The starting design is a nanobody that rests its CDR3 loop on a largely helical face of the target, a bacterial NifU C-terminal domain protein of the NIF iron-sulfur cluster assembly system.

Target: MDKIKAIIDETIRPALKRDGGDLQVVSYKDNVLSIKYQGACGGCPHAAMGTLRFIEQTLKEKVNPDIVVKIA

Starting design: QVKLQESGGGLVQPGESLTLSCAVSVRDFHTYTLGWYRQAPGKQREMVASINSGGTPNYLDSVKGRFTVSRDNTKNTVKLQMNSLKPEDTAIYYCNAYLFENFIFNEYWGQGTQVTVSS

Structure prediction before any mutation:
Amino acid sequence: MDKIKAIIDETIRPALKRDGGDLQVVSYKDNVLSIKYQGACGGCPHAAMGTLRFIEQTLKEKVNPDIVVKIA
Amino acid sequence: QVKLQESGGGLVQPGESLTLSCAVSVRDFHTYTLGWYRQAPGKQREMVASINSGGTPNYLDSVKGRFTVSRDNTKNTVKLQMNSLKPEDTAIYYCNAYLFENFIFNEYWGQGTQVTVSS
Repeated sequence: MDKIKAIIDETIRPALKRDGGDLQVVSYKDNVLSIKYQGACGGCPHAAMGTLRFIEQTLKEKVNPDIVVKIA
Repeated sequence: QVKLQESGGGLVQPGESLTLSCAVSVRDFHTYTLGWYRQAPGKQREMVASINSGGTPNYLDSVKGRFTVSRDNTKNTVKLQMNSLKPEDTAIYYCNAYLFENFIFNEYWGQGTQVTVSS
């Protein structure tokens, strides 16, 4: 959990905030990270999907390849 | 049309070195994150090294100190220097480029180049 929070704050949030978005972490259990979008990244299905892919790719690369990210 | 073209693979003995290169024909190459992935038979593809637009690399733990990734933004290339090769490094190596911008994830893959380290 602490490593996931670090990557979210250091890498993911800055990338989202650059384009007017952010996220809220809802929970992390059994390698499933549940999030809610804030701002522009939840504005349409394309933005939601692209953002989900980015978050999941980043966490799989830097933390654990088994992590799955879902929208709560 | 985007193309990623890998080169430099081959058959080597343990302890030897190889340099992989990938030519990447994307617009605004400097904005992309570039990476090298590998897949051995019967295993899942794994990230070996990546290098972001700012030039910061990231490595799989088992290759740290042996592999070095670099990028050349004037030639639109990414390279992987592989030193002290081991049989465990045998795999098809794939070049990858992605850009996350305006909440769109654009990703491209090369066709792969075989690296074989004899046992």

Numbering runs sequentially along each chain, without an antibody scheme. The binder's Phe100, Phe103 and Phe105 lie against the target, while its Asn102 backbone hydrogen-bonds to target Asp19 and its Glu107 forms a salt bridge with target Arg53. From the framework, Tyr37 hydrogen-bonds to target Gln57 and Met47 leans on target Glu61. All structures and binding outcomes here are computed predictions, not measurements.

The first variant combines F103I and F105V. Phe103 nestles among the target's Leu16, Asp19, Gly21, Ala40, Cys41 and Ala47, and Phe105 covers its Gly50, Arg53, Phe54 and Gln57. The result is a large loss in predicted affinity, with no reliable pose. Smaller, branched side chains probably cannot fill the space of two flat rings, though the edits cannot be judged separately.

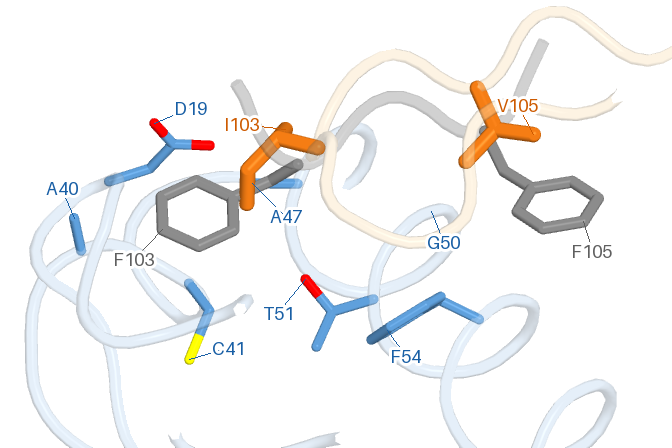
F103I and F105V laid onto the earlier pose near target Cys41, Ala47 and Phe54, with old side chains gray, new ones orange and target residues blue. In every panel, a dashed line is a polar contact in that particular model; the text follows the consensus of the predictions, so the two can differ.

N58S changes a CDR2 residue that only grazes target Glu61 and Lys62. The edit is expected to improve binding, and it joins the best design so far. Serine grazes the same pair, so the contacts leave the gain unexplained.

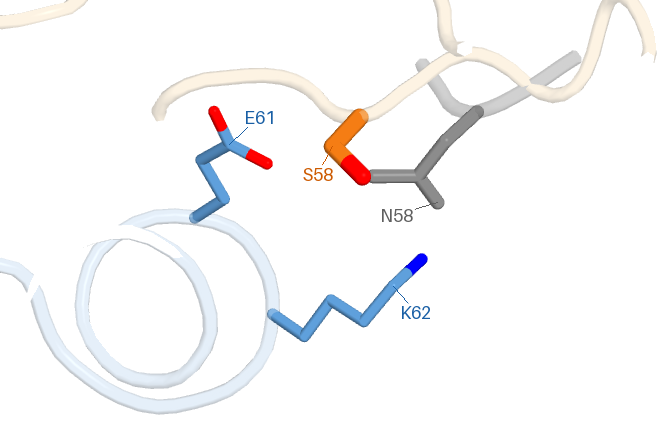
N58S beside target Glu61 and Lys62.

Next come T56S and E101R. Thr56 has no lasting target contact, and Glu101 brushes target Arg18 and Asp19. When you put both into the binder, predicted affinity rises, and both are kept. Ser56 now brushes target Lys62, and Arg101 lightly meets Asp19. Replacing a negative charge near that aspartate with a positive one may help, but neither edit is tested alone.

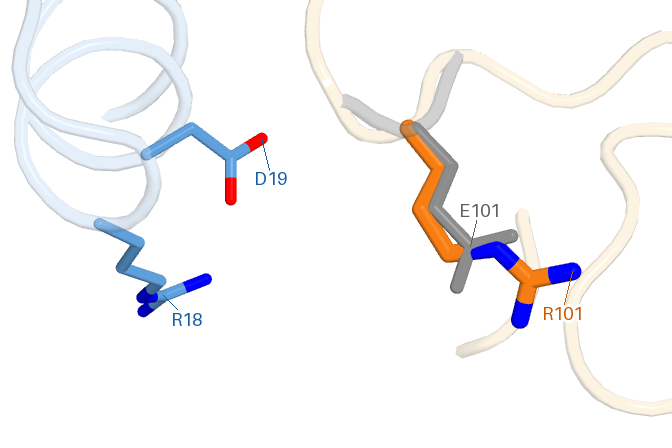
E101R beside target Arg18 and Asp19.

S56N and N102I alter the light touch on target Lys62 and the residue whose backbone bonds to target Asp19. Predicted affinity drops sharply, and no dependable pose emerges. Isoleucine still has a backbone to offer, but its branched, nonpolar side chain may disturb the loop. Asn56 could also be responsible.

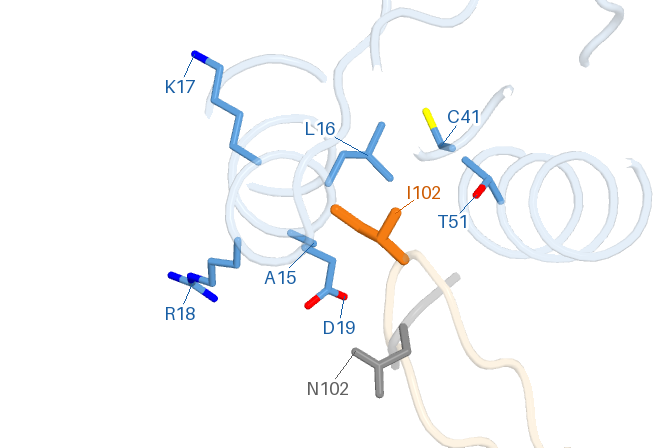
N102I laid onto the earlier pose near target Arg18 and Asp19.

S56T restores the original threonine near target Lys62, while E107S replaces the salt-bridge partner of target Arg53. The pair is expected to weaken binding greatly. Thr56 loses contact, Ser107 merely skims target Gln57, and the binder's Tyr37 shifts its hydrogen bond from Gln57 to Glu61. The missing salt bridge is the likelier cause, since earlier designs tolerated Thr56.

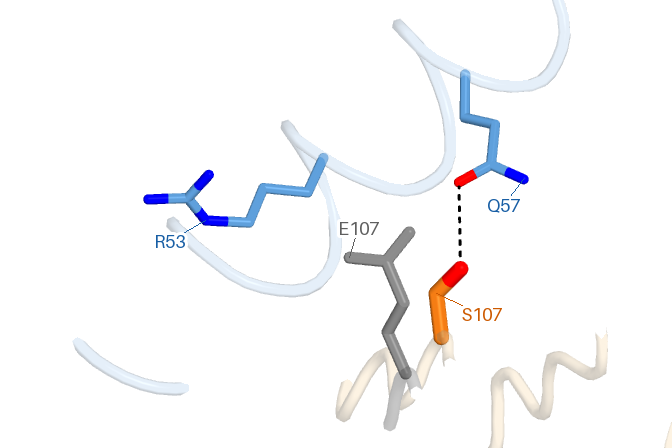
E107S with target Arg53 and Gln57.

Y98H and F105Y change two CDR3 rings. In the best design so far, Tyr98 lies against target Gln57 and Glu61 and hydrogen-bonds to the latter, while Phe105 covers the stretch from Gly50 to Gln57. With both edits in, predicted affinity falls steeply. Tyr105 keeps the same neighbours, but His98 hardly reaches Glu61, and the binder's Ser58 loses a hydrogen bond it had acquired to target Lys62. Histidine may be too short, although the added hydroxyl at 105 could contribute.

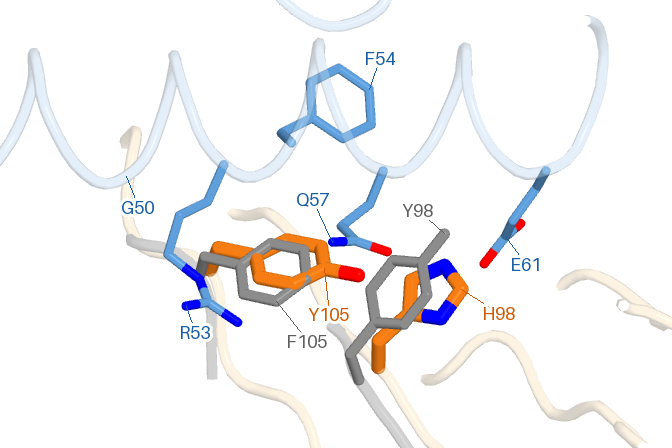
Y98H and F105Y with target Arg53, Phe54, Gln57 and Glu61.

S56Q lengthens the residue brushing target Lys62, and F103K replaces the ring between target Leu16 and Cys41. This variant shows a large predicted loss and no credible pose. Lysine plausibly pays a price for bringing charge into a mostly nonpolar hollow, though Gln56 may share the blame.

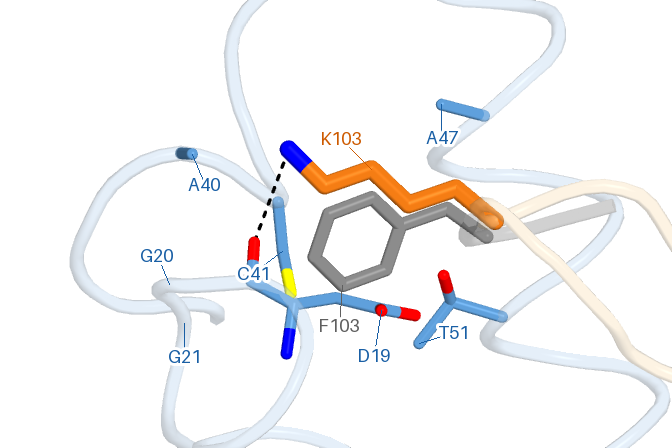
F103K near target Asp19, Ala40, Cys41 and Ala47.

S58Y replaces the serine bonded to target Lys62, and F100Y adds a hydroxyl to the ring lying on target Leu16, Gly50, Thr51 and Phe54. Together they are expected to weaken binding considerably. Tyr100 keeps its neighbours and gains a hydrogen bond to Thr51, while Tyr58 presses on Lys62 without the serine's bond, and the binder's Tyr98 loses its packing against Glu61. Crowding at either site might outweigh the new bond.

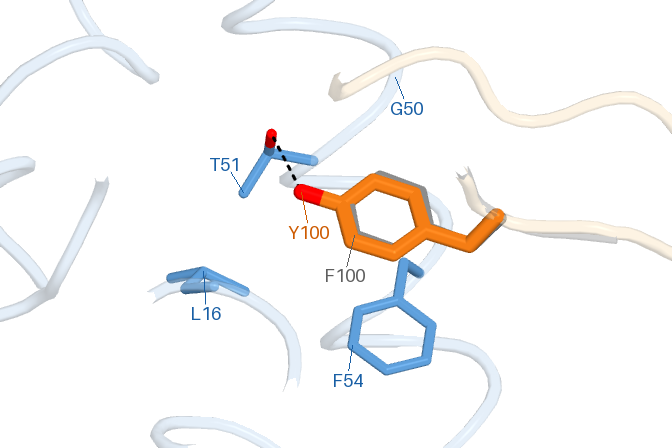
F100Y among target Leu16, Gly50, Thr51 and Phe54.

S50T enlarges a CDR2 residue that just reaches target Glu61, and N102R changes the side chain at the backbone link to target Asp19. When you make both edits, predicted affinity rises, giving a new best design so far. Thr50 sits firmly against Glu61, and Arg102 preserves the backbone bond. The extra methyl may tighten the fit, or the positive charge may suit Asp19, though no new salt bridge appears.

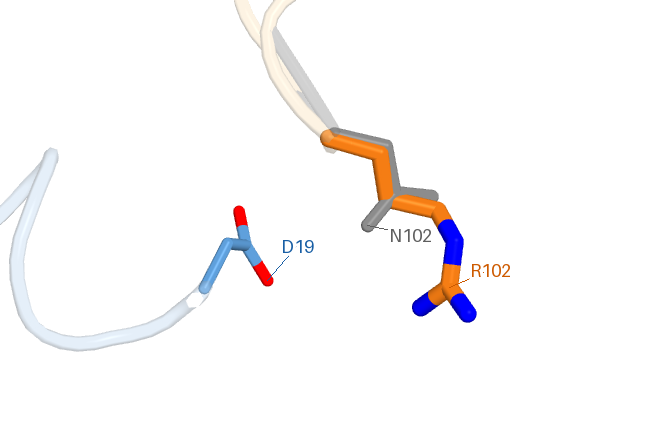
N102R beside target Asp19.

Y98H returns with F103W, changing the tyrosine bonded to target Glu61 and the ring beside target Cys41. Predicted affinity suffers a large loss, and the model finds no convincing pose. Tryptophan may be too bulky for the hollow, but His98 also appeared in an earlier losing variant.

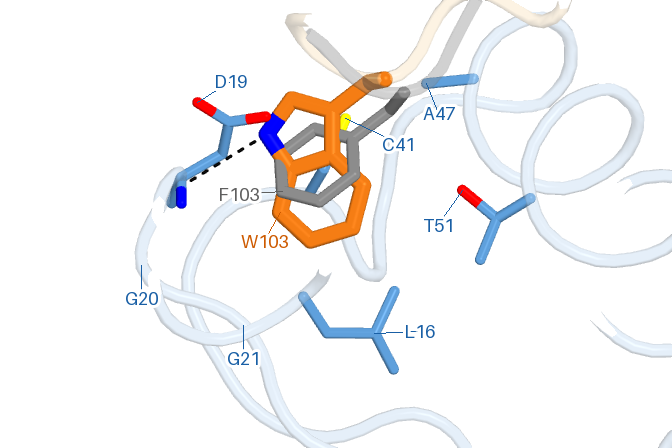
F103W near target Leu16, Asp19, Cys41 and Ala47.

R102N restores asparagine at the link to target Asp19, and E107S again replaces the partner of target Arg53. The combination is expected to weaken binding markedly. The backbone bond survives, but the salt bridge disappears and Ser107 only skims target Gln57. Earlier designs tolerated Asn102, so suspicion again falls on position 107.

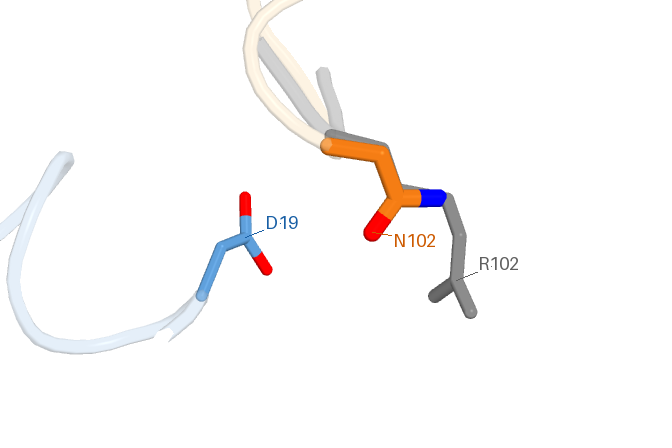
R102N beside target Asp19.

Y98T and F103Q replace the ring on target Gln57 and Glu61 and the ring in the hollow by target Leu16. Once both are in, predicted affinity falls a long way, leaving no trustworthy pose. Threonine probably lacks tyrosine's reach, and polar glutamine is a poor substitute for a nonpolar ring.

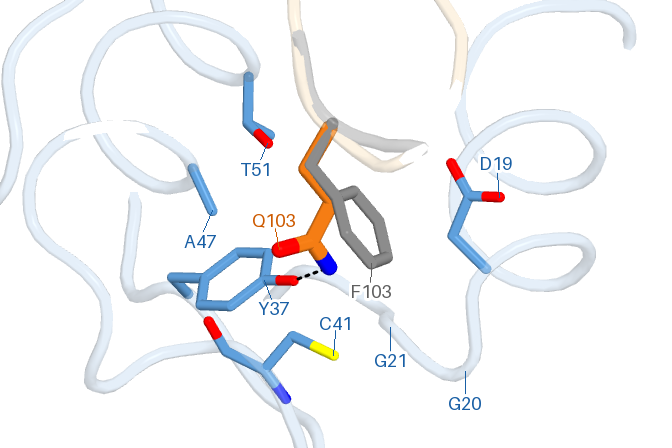
F103Q near target Asp19, Cys41 and Ala47.

F105Q alone changes the ring covering target Gly50, Arg53, Phe54 and Gln57. The predicted loss is large, with no settled pose, and this time it belongs to one edit. Glycine leaves a flat opening on the target helix beside Phe54, which a phenyl ring likely covers better than a flexible amide does.

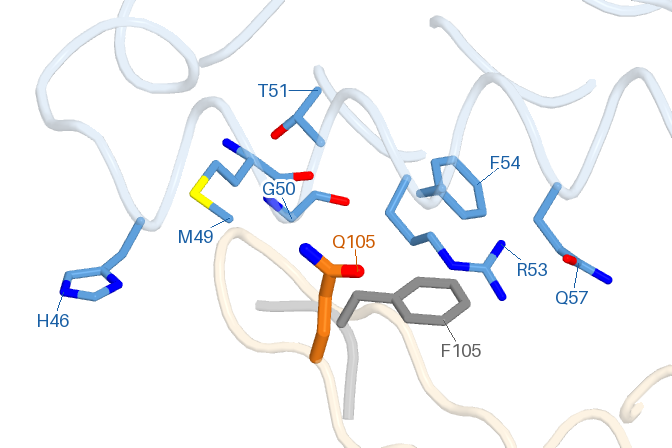
F105Q laid onto the earlier pose near target Gly50, Arg53, Phe54 and Gln57.

S58E and Y98L both alter neighbours of target Glu61, since Ser58 now rests against it and Tyr98 hydrogen-bonds to it. They are expected to weaken binding severely, and no reliable pose is found. Glu58 may repel the target's glutamate, and leucine cannot supply tyrosine's hydrogen bond.

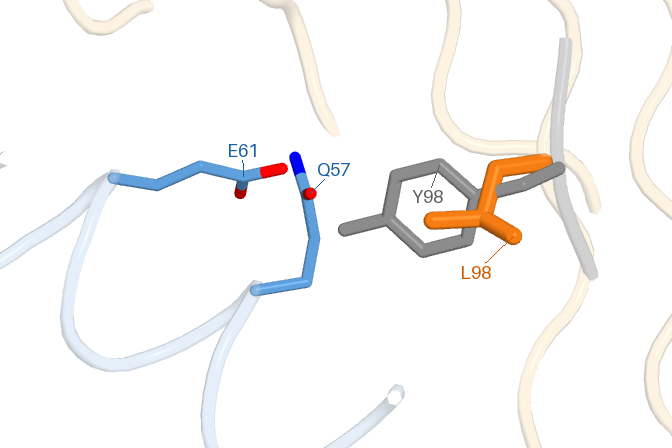
Y98L laid onto the earlier pose near target Gln57 and Glu61.

S53D in CDR2 and L99T in CDR3 change residues with no persistent target contact. When you put them into the binder, predicted affinity rises, and both are carried forward. Neither new residue engages the target, so any explanation, such as altered loop shape, is speculative.

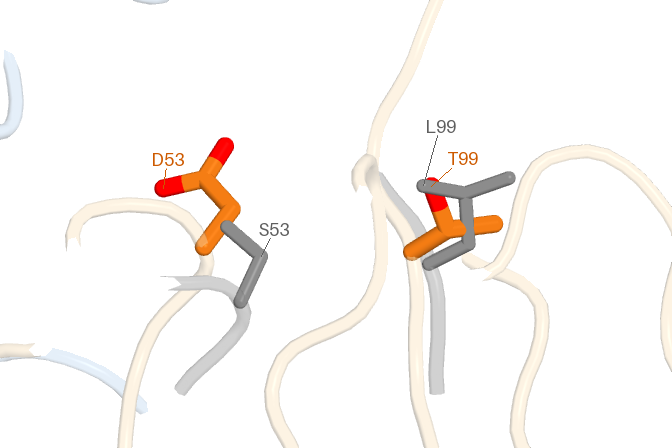
S53D and L99T, with no target residue close enough to be drawn.

E107D keeps the negative charge that pairs with target Arg53 but shortens the side chain by one carbon. The variant brings a large loss in predicted affinity. Asp107 scarcely reaches Arg53, and the binder's Ser56 loses a hydrogen bond it had formed with target Lys62. Together with the serine variants, this suggests that position 107 needs both charge and length.

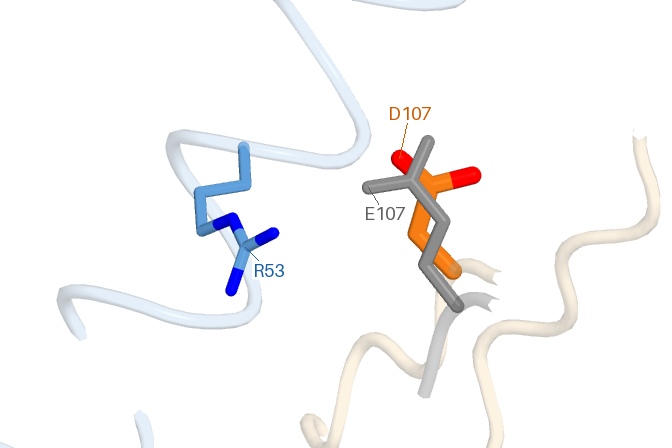
E107D beside target Arg53.

The best design overall carries S50T, S53D, T56S, N58S, L99T, E101R and N102R. Its modelled interface is confident, and its predicted binding is far better than that of the starting design.

Final design: QVKLQESGGGLVQPGESLTLSCAVSVRDFHTYTLGWYRQAPGKQREMVATINDGGSPSYLDSVKGRFTVSRDNTKNTVKLQMNSLKPEDTAIYYCNAYTFRRFIFNEYWGQGTQVTVSS

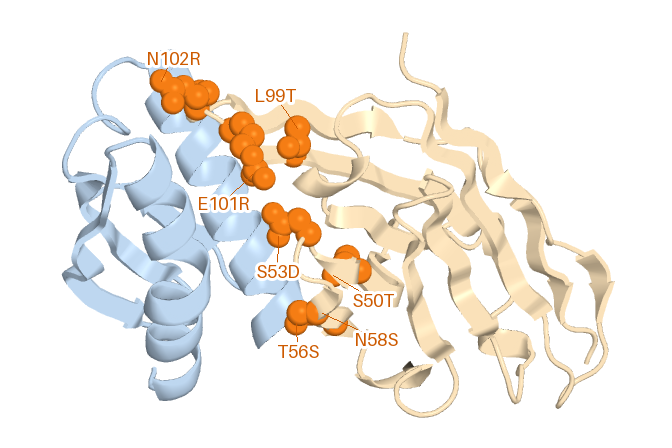
The final complex, with the target pale blue, the binder pale orange and side chains that differ from the start as orange spheres.

Against this target, the predictions favor a CDR3 that keeps Phe100 on target Leu16 and Phe54, Phe103 in the hollow by Cys41 and Ala47, and Phe105 over Gly50. They also favor a glutamate at 107 long enough to reach target Arg53, and tyrosines at 37 and 98 bonding to target Gln57 and Glu61. The evidence is cleanest for 105 and 107, which were edited alone.

The predicted gains lie around this core, with small hydroxyl side chains at 50, 56 and 58 facing target Glu61 and Lys62, and arginines at 101 and 102 near target Asp19, where the backbone bond is retained. Most of these arrived in pairs, so their individual value is uncertain. The predictions argue against resizing the CDR3 rings or making them polar, shortening the acid at 107, and placing bulk or negative charge at 58.